Engineer: A loop histidine sits beside the largely hydrophobic strands of this site, on a histidine phosphatase family protein from Bacillaceae.

The target sequence is: MCRRVSEEFPPEFIWSSTLLRASETAETLSNTIQCPVTFLDDLREMQDMESEFNFRLRAQNVLSYIRENSANYKRIAIISHGGMITKIIESFLQLPPEINDVWFNSNNTGIHLLEYTDHPYKLIRFLNSTTHLN

The starting minibinder is: SRRERRRERWIRFFEEFARLLLPALSPEDRRQFEAYLPAALAALDASFDDDDDDDDDDDDLLIAIVSMDYGQ

Here is the predicted structure of the unmutated complex.
């Protein structure tokens, strides 16, 4: 039986954008932790010719993919970018697409903590940035 | 005390992730992250409520998401 005797609770898997700063950070983190990493183009920031609709759909799809492919882990890390993270959080909360006047700012190097539970609801433990609701 | 264990699990996850992430960052990102950490940890610690008591579920998936500016 594998023992969880580490004094720390590191991520067990890393999902990373393929953009250079994210991929370099993820590779180093993967090597330090000694955990696997997968690089996903779908975690990249909004692309030049990408519509808002397609960007939102991409975020939905990548979150579903990560959830499906993380079933064997209790802790994961996602390394991505401000716009995509905003859309991932919107997807996590299942916000309707017509809610466009709510923004989740994401500062460089800021950390968000999310939890999927057995409850019929999801938990946000910590958001790095202030949400502005007007 | 399950309440303390739940708080400790999240605090340790955040602290361990932060500790491992820091040396992986560029020097400029590292400075930003070091400036961010004390307030972030204080906010996380303050977020726990005495009424929370369901945190040891084997089906829970804890996710730390870090934002990286994409550069040149």
């Amino acid at each position: 039986m594998c023992r969880r005797v580490s004094e720390e609770f590191p991520p067990e898997f890393i999902w990373s954008s393929t953009l250079l700063r994210a991929s370099e950070t993820a590779e180093t983190l993967s090597n330090t932790i000694q955990c696997p990493v997968t690089f996903l183009d779908d975690l990249r920031e909004m692309q030049d010719m990408e519509s808002e609709f397609n960007f939102r759909l991409r975020a939905q799809n990548v979150l579903s993919y990560i959830r499906e492919n993380s079933a064997n882990y209790k802790r994961i890390a996602i390394i991505s970018h401000g716009g995509m993270i905003t859309k991932i959080i919107e997807s996590f909360l299942q916000l309707p697409p017509e809610i466009n006047d709510v923004w989740f700012n994401s500062n460089n190097t800021g950390i968000h903590l999310l939890e999927y539970t057995d409850h019929p609801y999801k938990l946000i433990r910590f958001l790095n940035s202030t949400t502005h609701l007007n | 005390s399950r309440r303390e264990r739940r708080r400790e699990r999240w605090i340790r996850f955040f602290e361990e992730f932060a500790r491992l992430l820091l040396p992986a960052l560029s020097p400029e990102d590292r400075r930003q992250f070091e400036a961010y950490l004390p307030a972030a940890l204080a906010a996380l610690d303050a977020s726990f409520d005495d009424d929370d008591d369901d945190d040891d579920d084997d089906d829970d998936l804890l996710i730390a998401i870090v934002s990286m500016d994409y550069g040149q």

Analyst: All the structures and outcomes we discuss are computed, and none is measured.

Engineer: What happens with phenylalanine in place of the binder's Tyr36, and proline in place of both Leu62 and Tyr70?

Analyst: That is predicted to be strongly deleterious, with no reliable pose. Leu62 lies in the binder's strand, pairing its backbone with target Lys74 and Ile76. Proline lacks an amide hydrogen and probably disrupts that pairing, though the other substitutions may contribute.

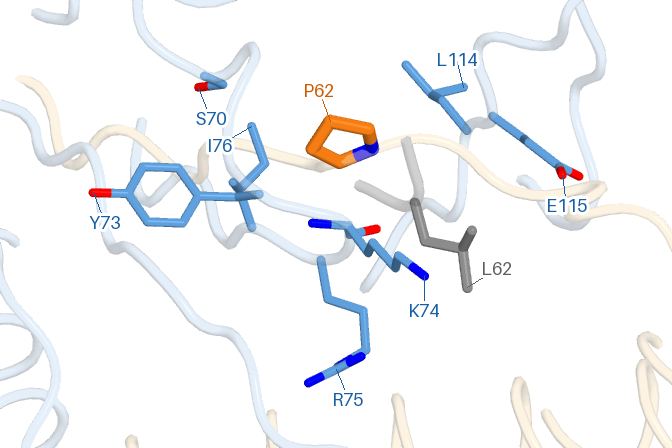
Proline (orange) in place of Leu62 (gray), overlaid on the earlier pose, with target Lys74, Arg75 and Ile76 in blue. Throughout, dashed lines are the polar contacts of just the one model drawn; only those that persist from model to model count as bonds in the text.

Engineer: And valine in place of Glu16, leucine in place of Ala40 and lysine in place of Asp69?

Analyst: The calculation strongly disfavors it and cannot place the binder with confidence. The original residues touch target Phe9, Phe126 and Asn108 respectively, but those contacts don't reveal the cause.

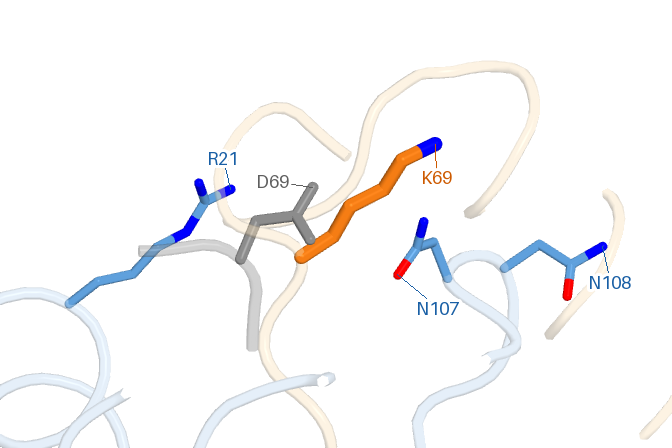
Lysine in place of Asp69, with target Arg21, Asn107 and Asn108.

Engineer: What about proline in place of Arg9 and histidine in place of Leu25?

Analyst: Strongly disfavored, again without a dependable pose. Arg9 forms a salt bridge with target Glu115. Proline cannot, and may also distort the binder's first helix.

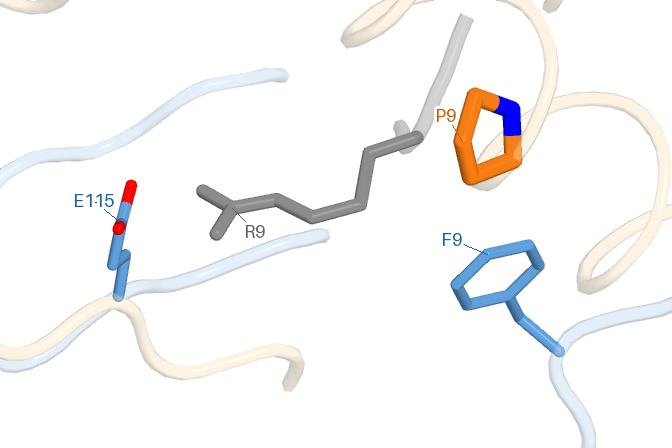
Proline in place of Arg9, overlaid on the earlier pose, with target Phe9 and Glu115.

Engineer: Methionine in place of Phe14, tyrosine in place of Glu16 and glutamate in place of Asp58?

Analyst: This variant is predicted to be deleterious. Phe14 covers target Ile111 and Leu113, while methionine keeps only Ile111, so thinner hydrophobic coverage may be responsible. The binder's Arg9 also loses its salt bridge.

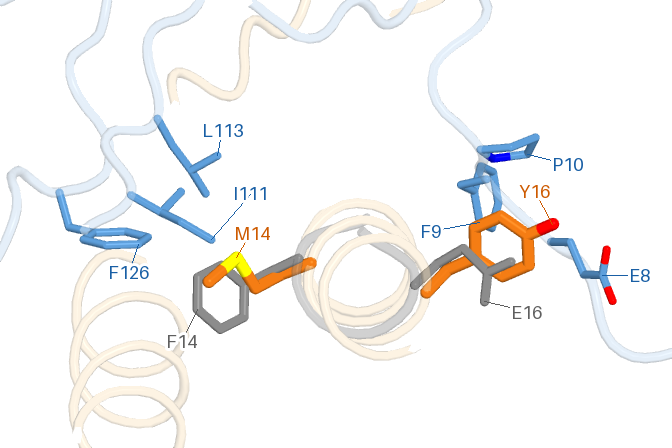
Tyrosine in place of Glu16 and methionine in place of Phe14, with target Glu8, Pro10, Ile111 and Leu113.

Engineer: Asparagine in place of both Phe13 and Asp69, with lysine in place of Asp54?

Analyst: The calculation strongly disfavors that. Phe13 rests against target Phe9, Pro11 and Arg75, and the small, polar asparagine gives up those contacts. This probably outweighs the hydrogen bonds gained at binder position 69.

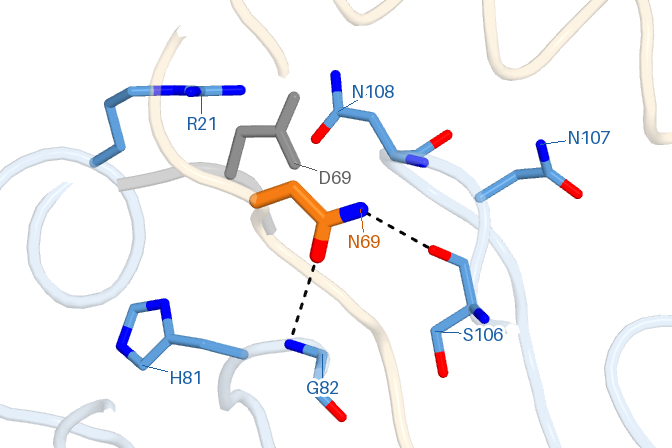
Asparagine in place of Asp69, with target Gly82, Ser106 and Asn108.

Engineer: How about arginine in place of Phe13 and isoleucine in place of Phe17?

Analyst: It is predicted to be strongly deleterious. Phe17 normally sits among target Pro11, Leu29, Ala77 and Ile111. The pose shifts and both new residues lie near target Gln60, suggesting that the rings hold the first helix in position.

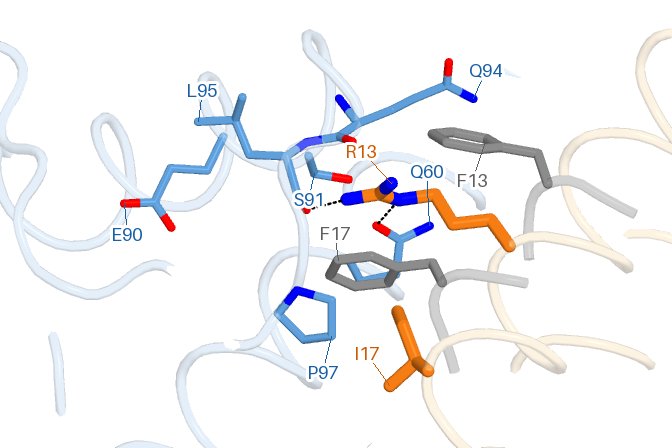
Arginine in place of Phe13 and isoleucine in place of Phe17, with the earlier binder overlaid and target Gln60, Leu95 and Pro97.

Engineer: Leucine in place of Asp60 and methionine in place of Leu62?

Analyst: That pair is predicted to be beneficial and becomes the working design. Leu60 removes a negative charge beside target Glu115 and gains a backbone hydrogen bond with target Tyr116, while Met62 preserves the strand pairing. Reduced repulsion may help, although the binder's Asp59 now approaches that glutamate.

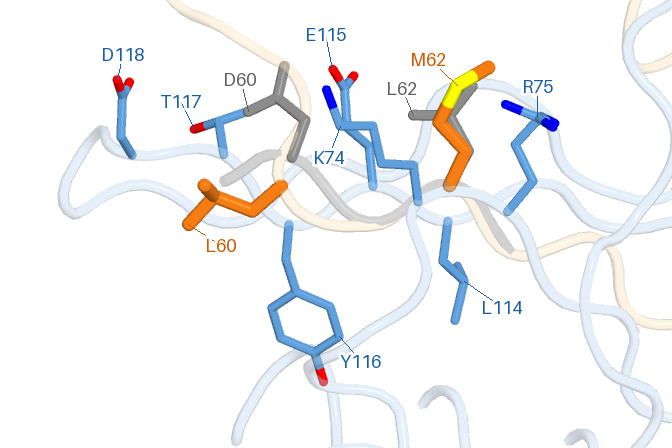
Leucine in place of Asp60 and methionine in place of Leu62, with target Arg75, Glu115 and Tyr116.

Engineer: From there, isoleucine in place of Leu60, serine in place of Ala64 and tyrosine in place of Ile65?

Analyst: Strongly disfavored, and no convincing pose emerges. Ile65 fits against target Ile78, Ile85 and Leu114, where tyrosine is plausibly too bulky, though its effect isn't isolated.

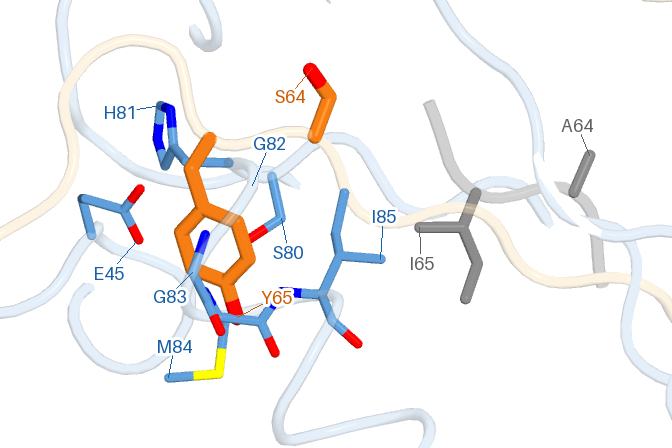
Tyrosine in place of Ile65 and serine in place of Ala64, overlaid on the earlier pose, with target Ser80, His81 and Ile85.

Engineer: Arginine in place of Ser47 and serine in place of Phe48?

Analyst: The prediction is neutral, so the working design stays. Phe48's contact with target Arg125 disappears, while Arg47 hydrogen-bonds to that residue's backbone, perhaps compensating.

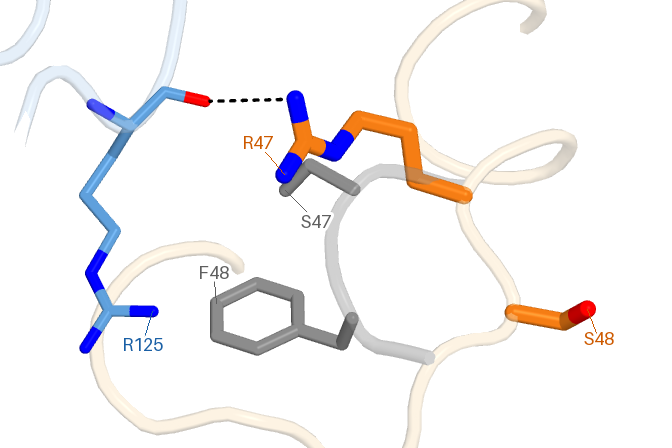
Arginine in place of Ser47 and serine in place of Phe48, with target Arg125.

Engineer: What of glutamine in place of Tyr36, asparagine in place of Ser67 and serine in place of Asp69?

Analyst: The calculation favors this variant, and all three carry forward. Asn67 keeps the backbone pairing and adds hydrogen bonds to target Gly82, Ser106 and Asn107. Gln36, in the second helix, bonds to target Asn108, Thr109 and Asn128, while Ser69 retains its backbone bonds. Amides seem suited to these polar loops, but no single substitution can take the credit.

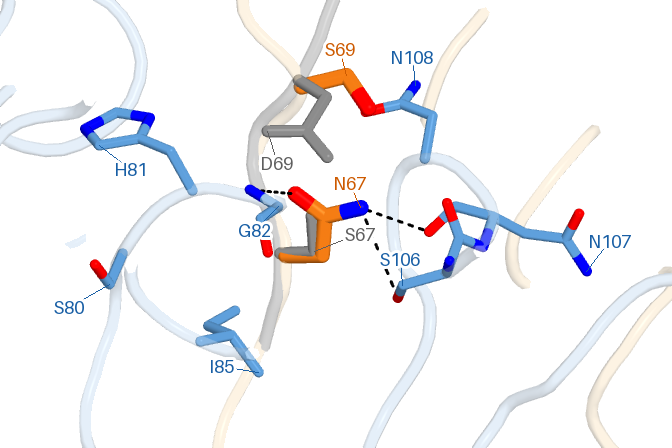
Asparagine in place of Ser67 and serine in place of Asp69, with target Gly82, Ser106, Asn107 and Asn108.

Engineer: Serine in place of Glu16, aspartate in place of Ala40 and valine in place of Tyr70?

Analyst: It is predicted to be neutral and isn't kept. Ser16 bonds to the backbone of target Phe9, and Val70 still touches target His81. Asp40 gains a hydrogen bond to target Asn128 as the binder's Gln36 loses one, possibly an even trade.

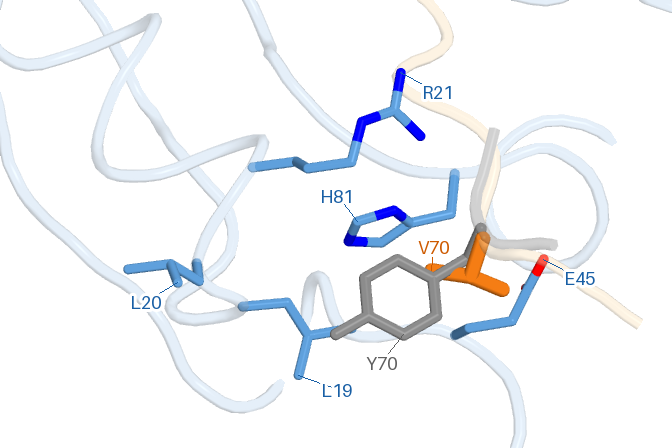
Valine in place of Tyr70, with target Leu19, Glu45 and His81.

Engineer: Aspartate in place of Ser47, glutamate in place of Ile63 and threonine in place of Ile65?

Analyst: Strongly disfavored, with no trustworthy pose. Both isoleucines lie against target Ile78 and Leu114, and burying charged or polar groups there is probably costly.

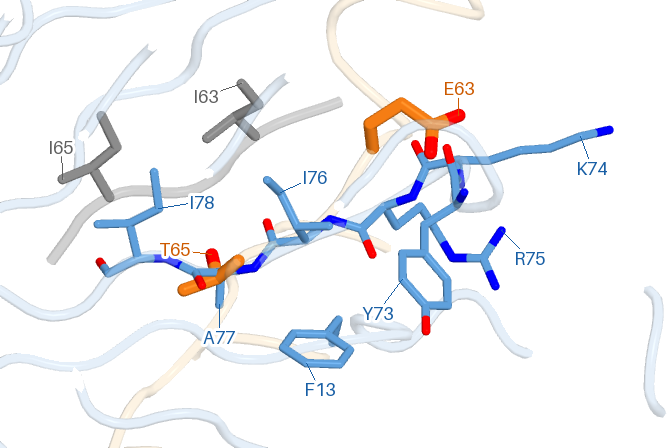
Glutamate in place of Ile63 and threonine in place of Ile65, overlaid on the earlier pose, with target Ile76 and Ile78.

Engineer: And glutamate in place of Trp10, with asparagine in place of Ser69?

Analyst: That is predicted to be deleterious. Trp10 spans target Leu113, Leu114, Glu115 and Arg125. Glutamate makes a salt bridge with the arginine, but leaves the leucines and sits near a like charge. Contacts at binder position 69 don't change, so losing the ring is the likelier cause.

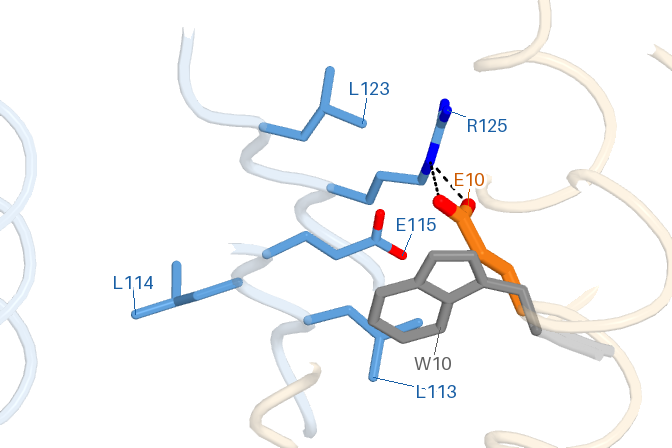
Glutamate in place of Trp10, with target Leu113, Glu115 and Arg125.

Engineer: Tyrosine in place of Phe13, histidine in place of Phe17 and arginine in place of Leu61?

Analyst: The calculation strongly disfavors it. The pose shifts, taking both new rings to target Phe53, which suggests that the original patch prefers nonpolar rings. Arg61 still pairs through its backbone but loses leucine's packing against target Ile76 and Tyr116.

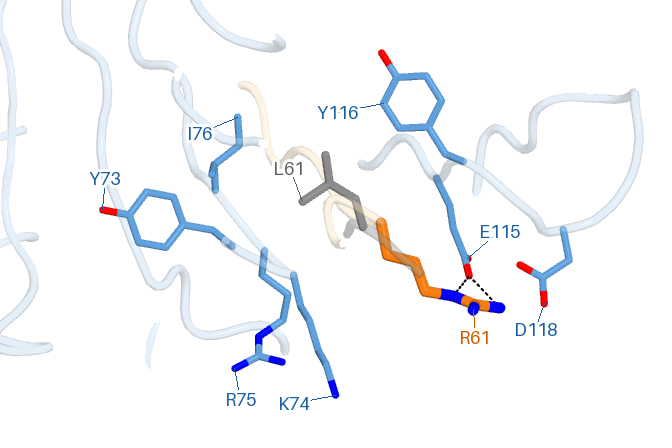
Arginine in place of Leu61, with target Lys74, Ile76 and Tyr116.

Engineer: Alanine in place of both Leu20 and Asp55, with proline in place of Ser26?

Analyst: This is predicted to be beneficial and becomes the working design. The new residues only graze the target, so their contacts explain little. The smaller Ala20 may let the helix settle, since binder Leu21 and Ala24 now reach target Leu29, and proline may stiffen its loop.

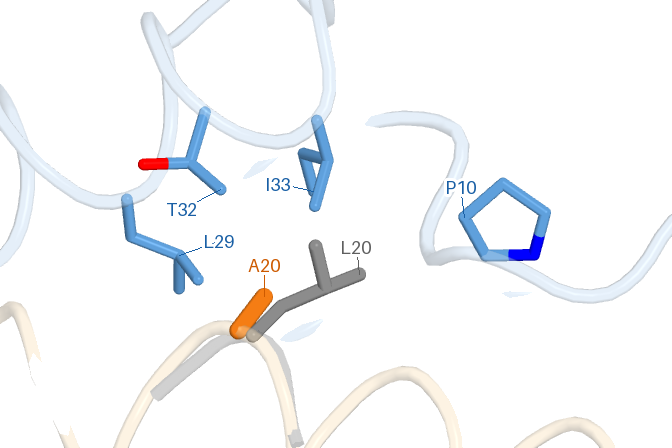
Alanine in place of Leu20, with target Leu29, Thr32 and Ile33.

Engineer: Arginine in place of Leu21 and alanine in place of Val66?

Analyst: Strongly disfavored, leaving the pose uncertain. Leu21 meets target Leu29, and Val66 meets target Ile79 and Thr109. Adding charge to one contact and shrinking the other could both undermine hydrophobic packing.

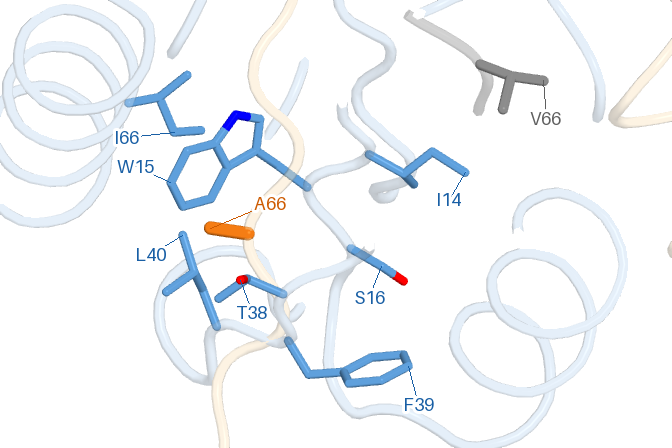
Alanine in place of Val66, overlaid on the earlier pose, with target Ile14, Trp15 and Ser16.

Engineer: How do isoleucine in place of Arg12 and leucine in place of Phe17 fare?

Analyst: They are predicted to be deleterious together. Ile12 still touches target Phe9. Leu17 keeps target Pro11 and gains Leu29 but loses Ala77 and Ile111, so it apparently lacks the ring's reach.

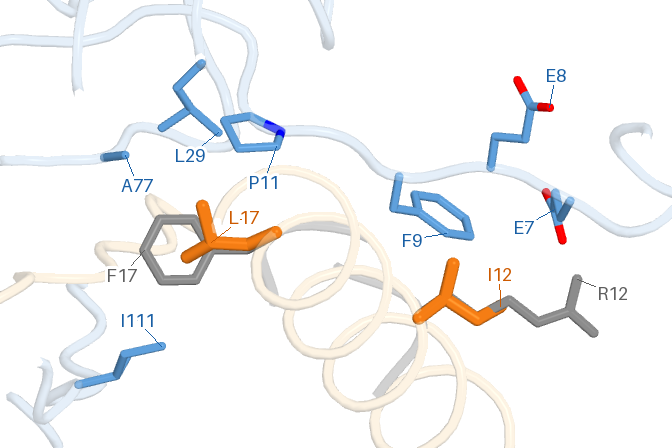
Leucine in place of Phe17 and isoleucine in place of Arg12, with target Phe9, Pro11, Ala77 and Ile111.

Engineer: Arginine in place of Trp10, glutamine in place of Arg12 and methionine in place of Ala40?

Analyst: The calculation disfavors this variant. Arg10 loses tryptophan's contacts with target Leu113, Leu114 and Glu115, and puts positive charge beside target Arg125. Met40 adds contacts with target Gly110 and Ile111, seemingly too little to compensate.

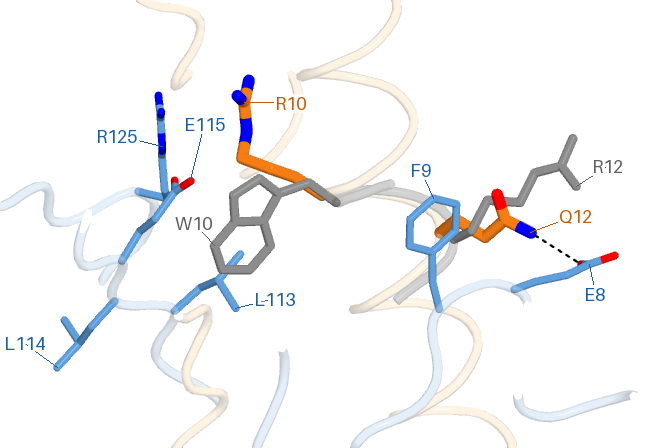
Arginine in place of Trp10 and glutamine in place of Arg12, with target Phe9, Leu113 and Arg125.

Engineer: Isoleucine in place of both Ala20 and Leu61, with histidine in place of Tyr70?

Analyst: It is predicted to be strongly deleterious, with no reliable placement. Isoleucine branches close to the backbone and might crowd target Leu29 from the helix or target Ile76 from the strand, but the cause is unresolved.

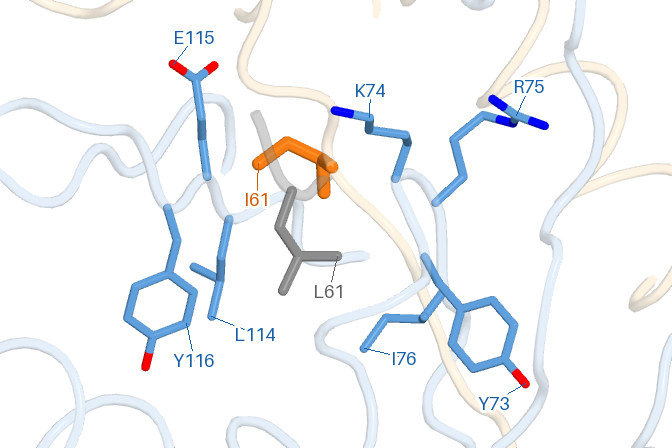
Isoleucine in place of Leu61, overlaid on the earlier pose, with target Lys74, Ile76 and Tyr116.

Engineer: Which design comes out best overall?

Analyst: The one carrying Ala20, Pro26, Gln36, Ala55, Leu60, Met62, Asn67 and Ser69. The calculation strongly favors it over the start and models its interface confidently.

Its sequence is: SRRERRRERWIRFFEEFARALLPALPPEDRRQFEAQLPAALAALDASFDDDDDDADDDDLLMIAIVNMSYGQ

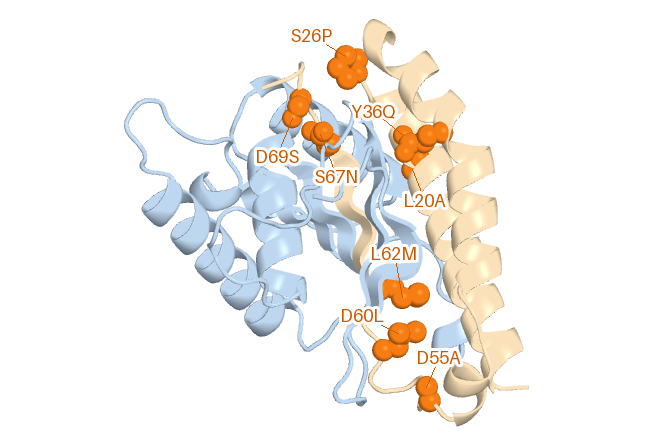
The whole complex, with the target pale blue, the binder pale orange and side chains that differ from the start as orange spheres.

Engineer: So what does this target want from a binder?

Analyst: The predictions favor a strand pairing with the target on both sides, along Lys74 to Ser80 and Thr109 to Tyr116, with hydrophobic side chains at binder positions 61, 63, 65 and 66. They also favor a helix presenting Trp10, Phe13, Phe14 and Phe17 to the surface formed by target Pro11, Ala77, Ile111 and Leu113, followed on the binder by a small residue at 20 and leucine at 21. Neutral amides at binder positions 36 and 67 appear to suit the polar loops, and an uncharged residue at 60 suits the area around target Glu115.

Because the substitutions come in groups, these preferences are inferences. The predictions argue against proline within the strand or first helix, polar residues at binder positions 63 and 65, either charge at 10, and smaller or more polar replacements for the helix's phenylalanines.